# Mutating a minibinder against a bacterial TIR-like domain

A surface that mixes aromatic rings, aliphatic groups and charges beside an exposed strand edge poses a compound problem: a partner has to cover the greasy parts without leaving polar groups buried and unpaired. The target here, a bacterial protein containing an MTH538 TIR-like domain, presented such a surface to a 77-residue minibinder.

Target sequence: MLRRVYFSYYFVQDIERFYVVRNSWAFHDIEEANIIDTAEFERIKQSGDKTVYQWIDDHLVDTSATVVLIGTETLNRPYVKHEIMESYKRGNAIIGVYIHNVRNMRTSLTSRKGEIHTIIGHTDQNEPIYFDEICDSIYDYVDDNGKKNMGEWIESAVEKKEIKVS

Starting binder: MMFVRKYPVELDGKEYLIEIPRDLENPNNYYNFLIDKETNEVVYYADKLTKEDVKEILEVASELTLEDLIKYIEEYQ

Here is the predicted structure of the unmutated complex.
């Protein structure tokens, strides 16, 4: 049985880096929750009954972990903020993985480290919620050998979160 | 979230995938990745091959080696 994991990242700047991350051995044991297939997309277009935000919420169902792939601008993106906040509300393990040290396959360039003390939402009392305050663990994909270790990072975070809940 | 078209292709008896992820926020932004299906490693990527380009490639791919396919794709760049 595959673990259902939601990957949150900024497509425009980091899709190539995400495809490097997908080379991780962890992906043999993962179902990627953030992907809409062709048949699903065609149903959306024909019916028009769901927003992108509603699709995010639907695809977070039955997930236990959310991996945020942190590039330079990732935490400033509204859809990324929504993915993180809904994950937090659901009680998912939230794992930050810096990817700025992963070279872009197209350009061979690294990027600047993203700021993790970034407002991603607000409490019911309208107090700011910062990503670094709610993230369960943070690693660097390159410096921390994410190719080998990311599966272990995910399972460790989920195990800790499940102990707290149950 | 992303929308991903996947096109299986066989080269020299080995299975690959051409993946075309599209950004749901900006659906006109997409890339093309050639992936070794067994290892999940990206073998090659191309910038902005159209759906029609991919279909043309798939019509001839079974007759090509990996090296020939890469050379064929490079002519679109």
């Amino acid at each position: 049985m595959l673990r259902r994991v939601y990957f949150s990242y900024y497509f425009v700047q980091d899709i190539e880096r995400f495809y490097v991350v997908r080379n991780s051995w962890a992906f043999h044991d993962i179902e990627e929750a953030n992907i809409i297939d062709t048949a699903e997309f065609e149903r959306i277009k024909q019916s028009g009954d769901k927003t992108v935000y509603q699709w995010i919420d639907d695809h977070l169902v039955d997930t236990s972990a959310t991996v945020v792939l942190i590039g330079t601008e990732t935490l400033n993106r509204p859809y990324v903020k929504h993915e993180i906040m809904e994950s937090y509300k659901r009680g998912n393990a939230i794992i930050g993985v810096y990817i700025h040290n992963v070279r872009n396959m197209r350009t061979s360039l690294t990027s600047r480290k993203g700021e993790i003390h970034t407002i991603i939402g607000h409490t019911d009392q309208n107090e700011p919620i910062y990503f670094d305050e709610i993230c369960d663990s943070i690693y660097d994909y390159v410096d921390d050998n994410g190719k080998k270790n990311m599966g272990e990072w995910i399972e460790s975070a989920v195990e800790k979160k499940e102990i707290k809940v149950s | 979230m992303m929308f991903v078209r996947k096109y299986p292709v066989e080269l020299d008896g080995k299975e690959y995938l051409i993946e075309i992820p599209r950004d749901l926020e900006n659906p006109n932004n997409y890339y093309n990745f050639l992936i070794d299906k067994e290892t999940n490693e990206v073998v090659y990527y191309a910038d902005k091959l159209t759906k029609e380009d991919v279909k043309e490639i798939l019509e001839v791919a079974s007759e090509l080696t990996l090296e020939d396919l890469i050379k064929y794709i490079e002519e679109y760049q």

All structures and binding outcomes below were predicted computationally, and none was measured in an experiment.

In the starting model, the binder's first strand paired with the target backbone at Asn34 and Ile36, while its other strands lay against the target helix carrying Phe11, Ile15 and Tyr19. Each round applied mutations to the template, meaning the best design so far, and was compared with it.

## Round 1: Asp23Asn, Asn26Asp, Phe33Leu, Asn40Gln

Predicted binding was far weaker, and the template was kept. Binder Phe33, on the third strand, had covered target Ile15, Glu16, Tyr19 and Met105, and binder Asn40 had hydrogen-bonded to the backbone of target Arg22. The variant had no reliable placement. Leucine may have fitted the patch poorly, but its effect could not be separated from the other mutations.

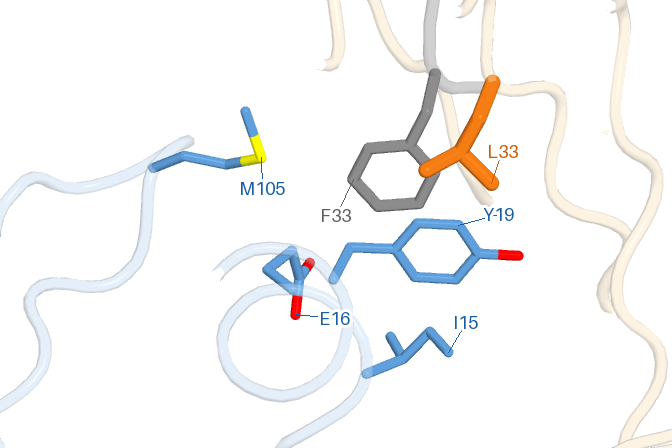
Phe33Leu, with the old side chain in gray, the new one in orange, and target Ile15, Glu16, Tyr19 and Met105 in blue. Throughout, dashed lines are the polar contacts of just the one model drawn; a bond that most other predictions lack is treated as absent in the text.

## Round 2: Met1Glu, Met2Lys, Pro21Ala, Asn26Gln

This variant underperformed severely in silico and was dropped. Binder Met1 had nestled among target Ile36, Trp55 and Ile56, Met2 against target Phe11, Phe18 and Ile35, and Pro21 against the helix. No trustworthy complex emerged. Charges at the first two positions would plausibly be costly to strip of water, and alanine offered less packing surface than proline.

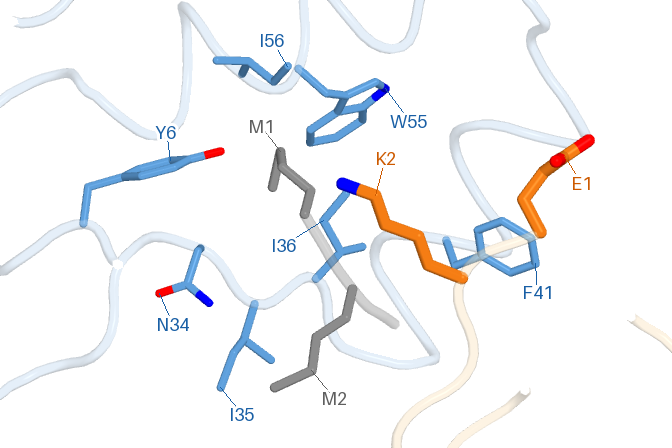
Met1Glu and Met2Lys, overlaid on the template's pose, near target Asn34, Ile35, Ile36 and Trp55.

## Round 3: Glu19Leu, Tyr31Phe

The pair was expected to reduce affinity sharply and was discarded. On the second strand, binder Glu19 had formed a salt bridge with target Arg22 and a hydrogen bond with target Tyr19. Binder Tyr31 had rested on target Phe11, Ile15 and Glu16. The new arrangement was uncertain, but since phenylalanine preserved the ring, the missing carboxylate seemed the likelier cause.

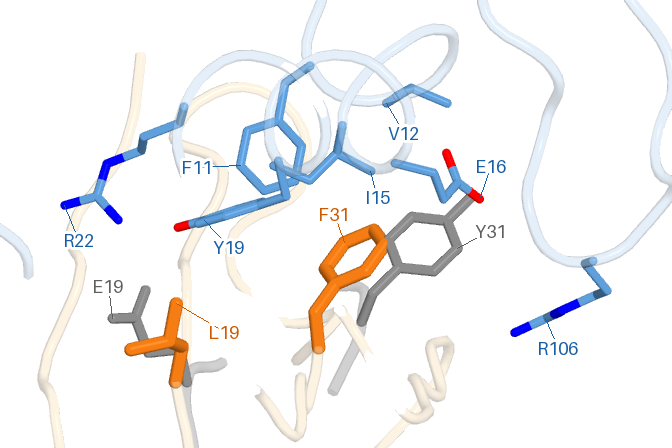
Tyr31Phe and Glu19Leu beside target Phe11, Ile15, Glu16, Tyr19 and Arg22.

## Round 4: Asp23Ser, Asp36Asn, Tyr45Val

Predicted binding was weaker, so the template stood. Binder Tyr45, on the fourth strand, had lain against target Met105 and Arg106 and hydrogen-bonded to their backbone, whereas valine only touched Arg106. Binder Ser23 still met target Phe11, and position 36 stayed off the interface. Elsewhere, binder Met1 lost target Trp55, and binder Glu25 lost its salt bridge to target Arg77, so the cost may have been spread over several sites.

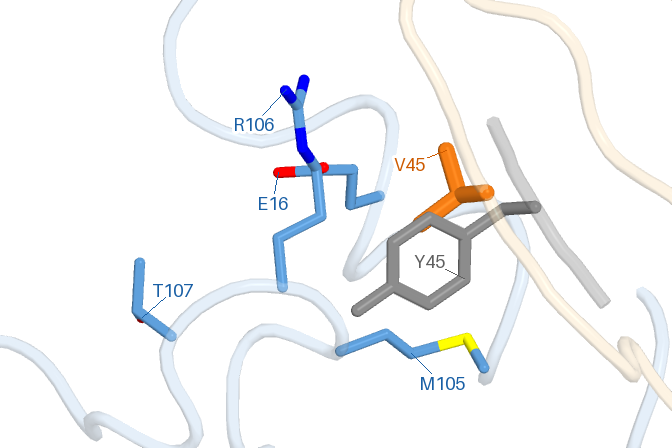
Tyr45Val with target Glu16, Met105, Arg106 and Thr107.

## Round 5: Arg5Glu, Asp23Ser, Val42Ile

Computed binding was essentially unchanged, and nothing was carried forward. Binder Val42, on the fourth strand, had touched target Tyr19 and Met105, and isoleucine also reached Val20 and Asn23. Binder Arg5 had only grazed target Thr38, and glutamate made no lasting contact. The added packing may have been offset by losses elsewhere, including the salt bridge to target Arg77.

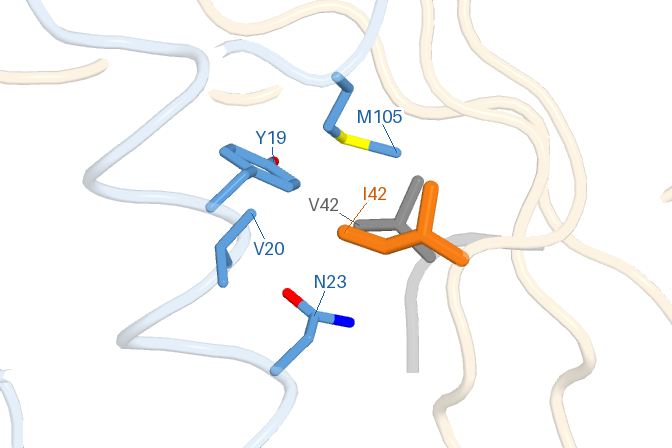
Val42Ile among target Tyr19, Val20, Asn23 and Met105.

## Round 6: Asn26Tyr, Glu38Thr, Val42Trp, Tyr45Asp

In silico, this variant roughly tied with the template, which was retained. The binder's new loop residue Tyr26 reached target Tyr10 and Val12 and hydrogen-bonded to Arg77, while Trp42 spread across target Glu16, Tyr19, Val20 and Met105. Binder Asp45 gave up the tyrosine's contacts, and position 38 had none either way. Gains and losses may have cancelled, but Tyr45 appeared dispensable in this setting.

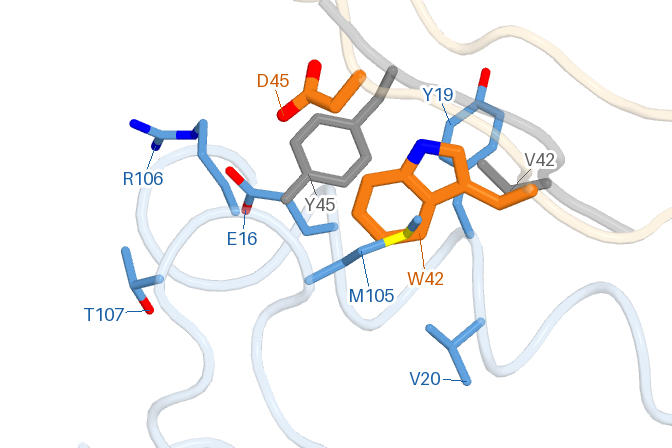
Val42Trp and Tyr45Asp near target Glu16, Tyr19, Val20, Met105 and Arg106.

## Round 7: Phe33Met, Glu38Asp, Tyr45Trp

Affinity was expected to stay about level, and the mutations were not adopted. Of the target residues beneath binder Phe33, methionine kept only Tyr19. Binder Trp45 lacked the tyrosine's hydrogen bonds but lay against target Glu16, Met105 and Arg106. A ring at position 33 was thus not essential here, perhaps because methionine is flexible and nonpolar, or because tryptophan compensated.

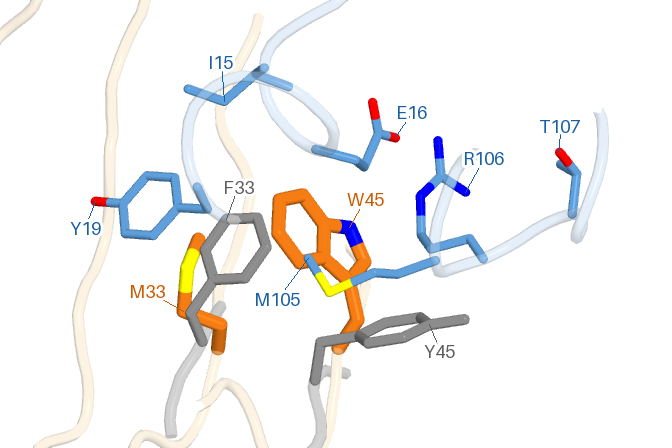
Tyr45Trp and Phe33Met with target Ile15, Glu16, Tyr19, Met105 and Arg106.

## Round 8: Met2Lys, Asp23Tyr

The template far outperformed this variant in silico and stayed in place. Binder Met2 had combined nonpolar packing with backbone hydrogen bonds to target Asn34 and Ile36, while Asp23 had leaned on target Phe11. The mutant could not be positioned with confidence. As in round 2, a lysine charge among hydrophobic residues was a reasonable suspect, although the bulky tyrosine could also have interfered.

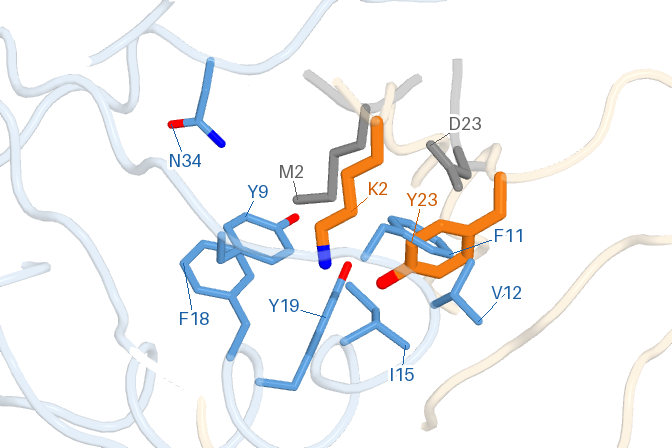
Met2Lys and Asp23Tyr, superposed on the template's pose, beside target Phe11, Ile15, Phe18 and Asn34.

## Round 9: Met2Trp, Glu19Ile, Asp23Met, Phe33Val

These mutations were expected to reduce affinity greatly and were set aside. With no dependable complex, only the old contacts offered clues. Tryptophan may have overfilled the space between target Phe11, Phe18 and Ile35, isoleucine could not form a salt bridge with target Arg22, and short, branched valine may have reached the helix poorly.

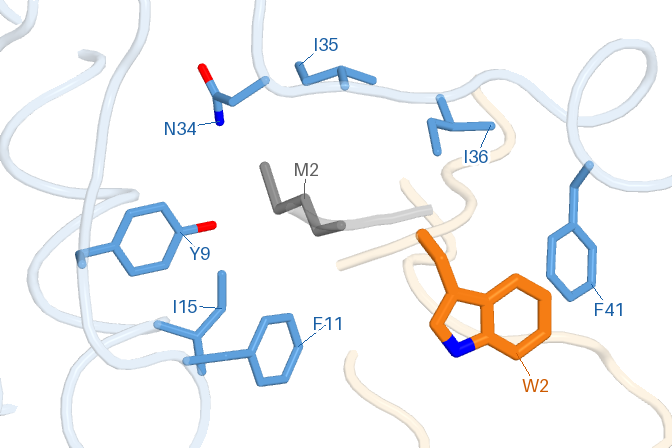
Met2Trp, laid onto the template's pose, among target Phe11, Ile15, Ile35 and Ile36.

## Round 10: Glu19Leu, Phe33Glu

Much weaker predicted binding ruled this pair out, and the bound geometry was unresolved. Leucine again removed the binder's partner for target Tyr19 and Arg22. Glutamate at binder position 33 would have put a charge beside nonpolar Ile15 and acidic Glu16 of the target, a plausible further penalty.

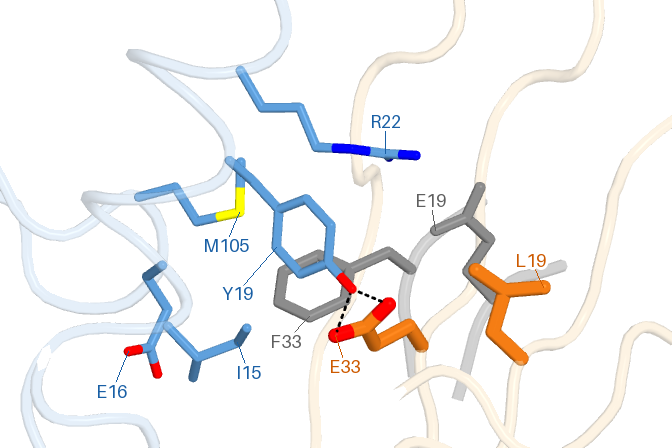
Phe33Glu and Glu19Leu facing target Ile15, Glu16, Tyr19, Arg22 and Met105.

## Round 11: Met1Leu, Asp23Ser

Predicted binding was stronger, and this variant became the template. Binder Leu1 kept methionine's contacts with target Asn34, Ile36, Trp55, Ile56 and His59 and added Tyr6. Binder Ser23 stayed on target Phe11, and binder Asn40 gained packing against target Ala26 and Phe27. Asp23Ser had appeared in rounds 4 and 5 without a net benefit, suggesting that branched leucine suited the hydrophobic pocket, although neither mutation was tested alone.

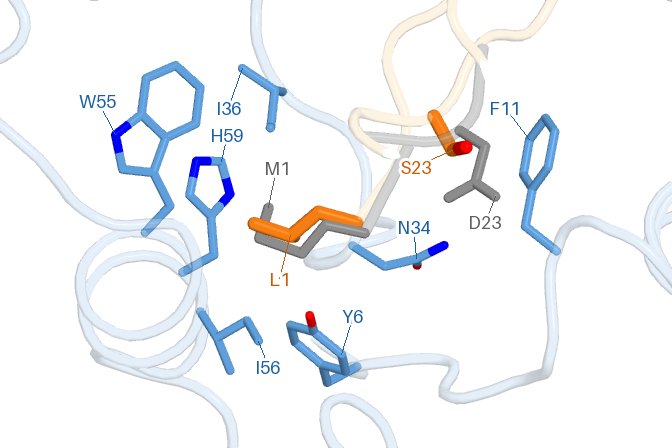
Met1Leu and Asp23Ser with target Tyr6, Phe11, Ile36, Trp55, Ile56 and His59.

## Round 12: Leu1Trp, Leu24Lys, Phe33Trp, Asn40Met

The variant underperformed the new template by a wide margin in silico and was abandoned. In that template, binder Leu1 filled its pocket, Leu24 touched target Phe41 and Val52, and Phe33 covered the helix. No credible docking emerged for the mutant. Either tryptophan could have been too large, though the other mutations might have contributed.

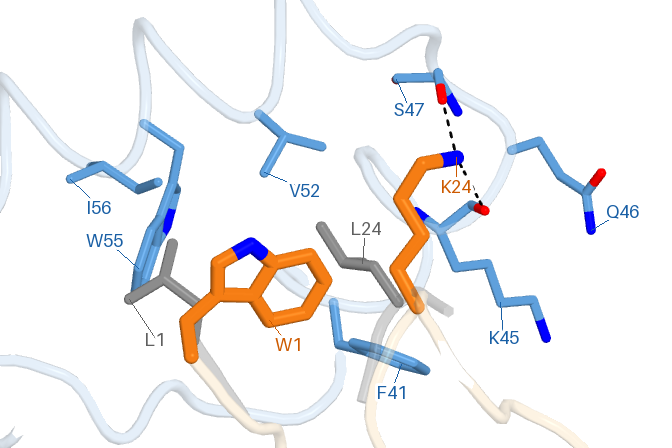
Leu1Trp and Leu24Lys, overlaid on the template's pose, near target Phe41, Val52, Trp55 and Ile56.

## Round 13: Leu24Glu, Thr65Ser, Tyr76Lys

This set was expected to enhance affinity, and all three mutations entered the template. In its loop, binder Glu24 kept contact with target Val52 but lost Phe41, while positions 65 and 76 had no persistent target contact. Binder Val4 recovered its original packing on target Ile35 and backbone pairing with Ile36, and also paired with Thr38. Better strand pairing may have helped, but the mutated residues' own contacts did not explain the gain.

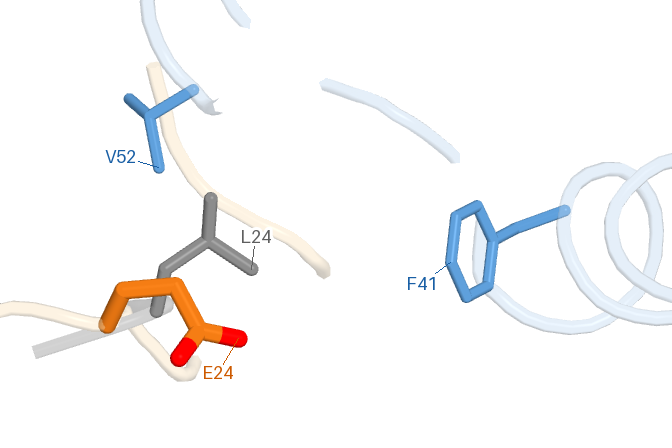
Leu24Glu beside target Phe41 and Val52.

## Round 14: Asn28Lys, Val42Pro, Tyr45Val, Lys55Asp

The variant outperformed the template in silico and replaced it. Binder Pro42 retained target Tyr19 and Met105 and added Val20. Binder Val45 touched target Met105 and Arg106 without the earlier hydrogen bond, and binder Asp47 now met Arg106. Positions 28 and 55 remained out of contact. Compact residues may have seated this strand better, but Tyr45Val had accompanied a loss in round 4, so it earned no credit alone.

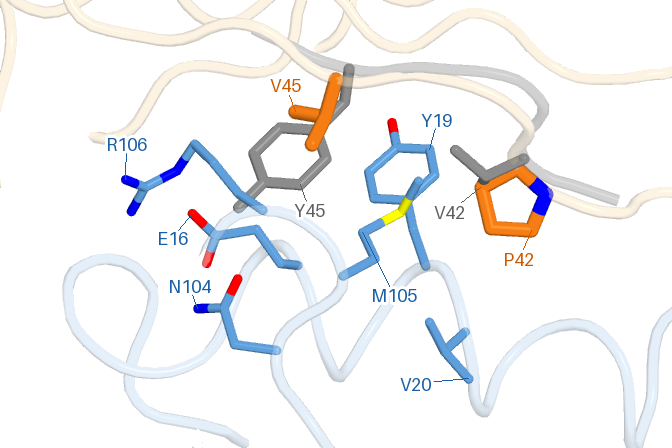
Tyr45Val and Val42Pro with target Tyr19, Val20, Met105 and Arg106.

## Round 15: Phe3Glu, Tyr31Met, Phe33Tyr

Predicted binding weakened drastically, leaving the template unchanged. Binder Phe3 had rested on target Ile36 and Phe41, Tyr31 on target Phe11 and Ile15, and Phe33 further along that helix. The variant's position was too uncertain to interpret. A carboxylate in place of Phe3 seemed the clearest mismatch, though losing a ring at 31 or adding a hydroxyl at 33 could also have mattered.

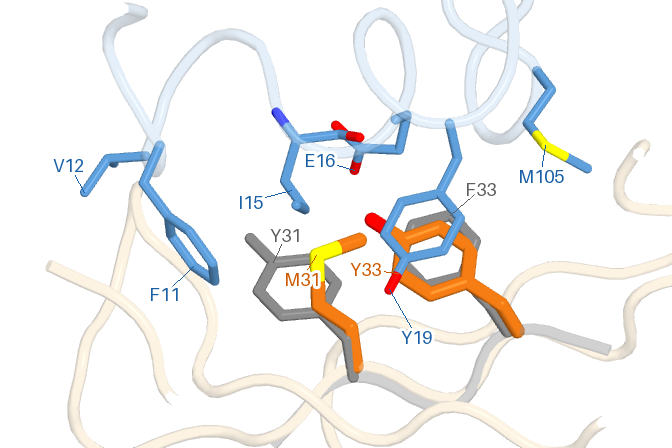
Phe33Tyr and Tyr31Met, placed on the template's pose, near target Phe11, Ile15, Glu16 and Tyr19.

## The resulting design

The best design came from round 14, with far stronger predicted binding than the start and a confidently modelled interface. It carried Met1Leu, Asp23Ser, Leu24Glu, Asn28Lys, Val42Pro, Tyr45Val, Lys55Asp, Thr65Ser and Tyr76Lys.

Final binder: LMFVRKYPVELDGKEYLIEIPRSEENPKNYYNFLIDKETNEPVYVADKLTKEDVDEILEVASELSLEDLIKYIEEKQ

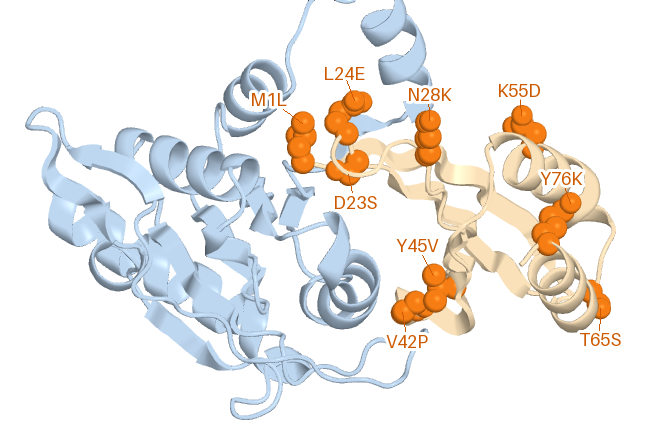
The whole final complex, with the target in pale blue, the binder in pale orange and side chains that differ from the start as orange spheres.

## What the predictions favored

The predictions favored a binder strand paired with target Asn34, Ile36 and Thr38 and anchored by hydrophobic side chains: Leu1 by target Trp55, Met2 by target Phe18, and Phe3 on target Phe41. Over the target helix, they favored nonpolar cover from binder Pro21, Tyr31 and Phe33, with binder Glu19 engaging target Tyr19 and Arg22.

Binder positions 42 and 45 were more permissive, with proline and valine in the best combination. Around them and across the interface, binder Glu25, Glu41 and Asp47 formed modelled salt bridges with target Arg77, Lys147 and Arg106, respectively, though none was varied.

The predictions disfavored variants with charges at binder positions 1, 2, 3 or 33, tryptophan at 1 or 2, or an aliphatic residue at 19. Among replacements for Phe33, only methionine appeared in a variant that held level. Because mutations always came in groups, each of these preferences remained an inference.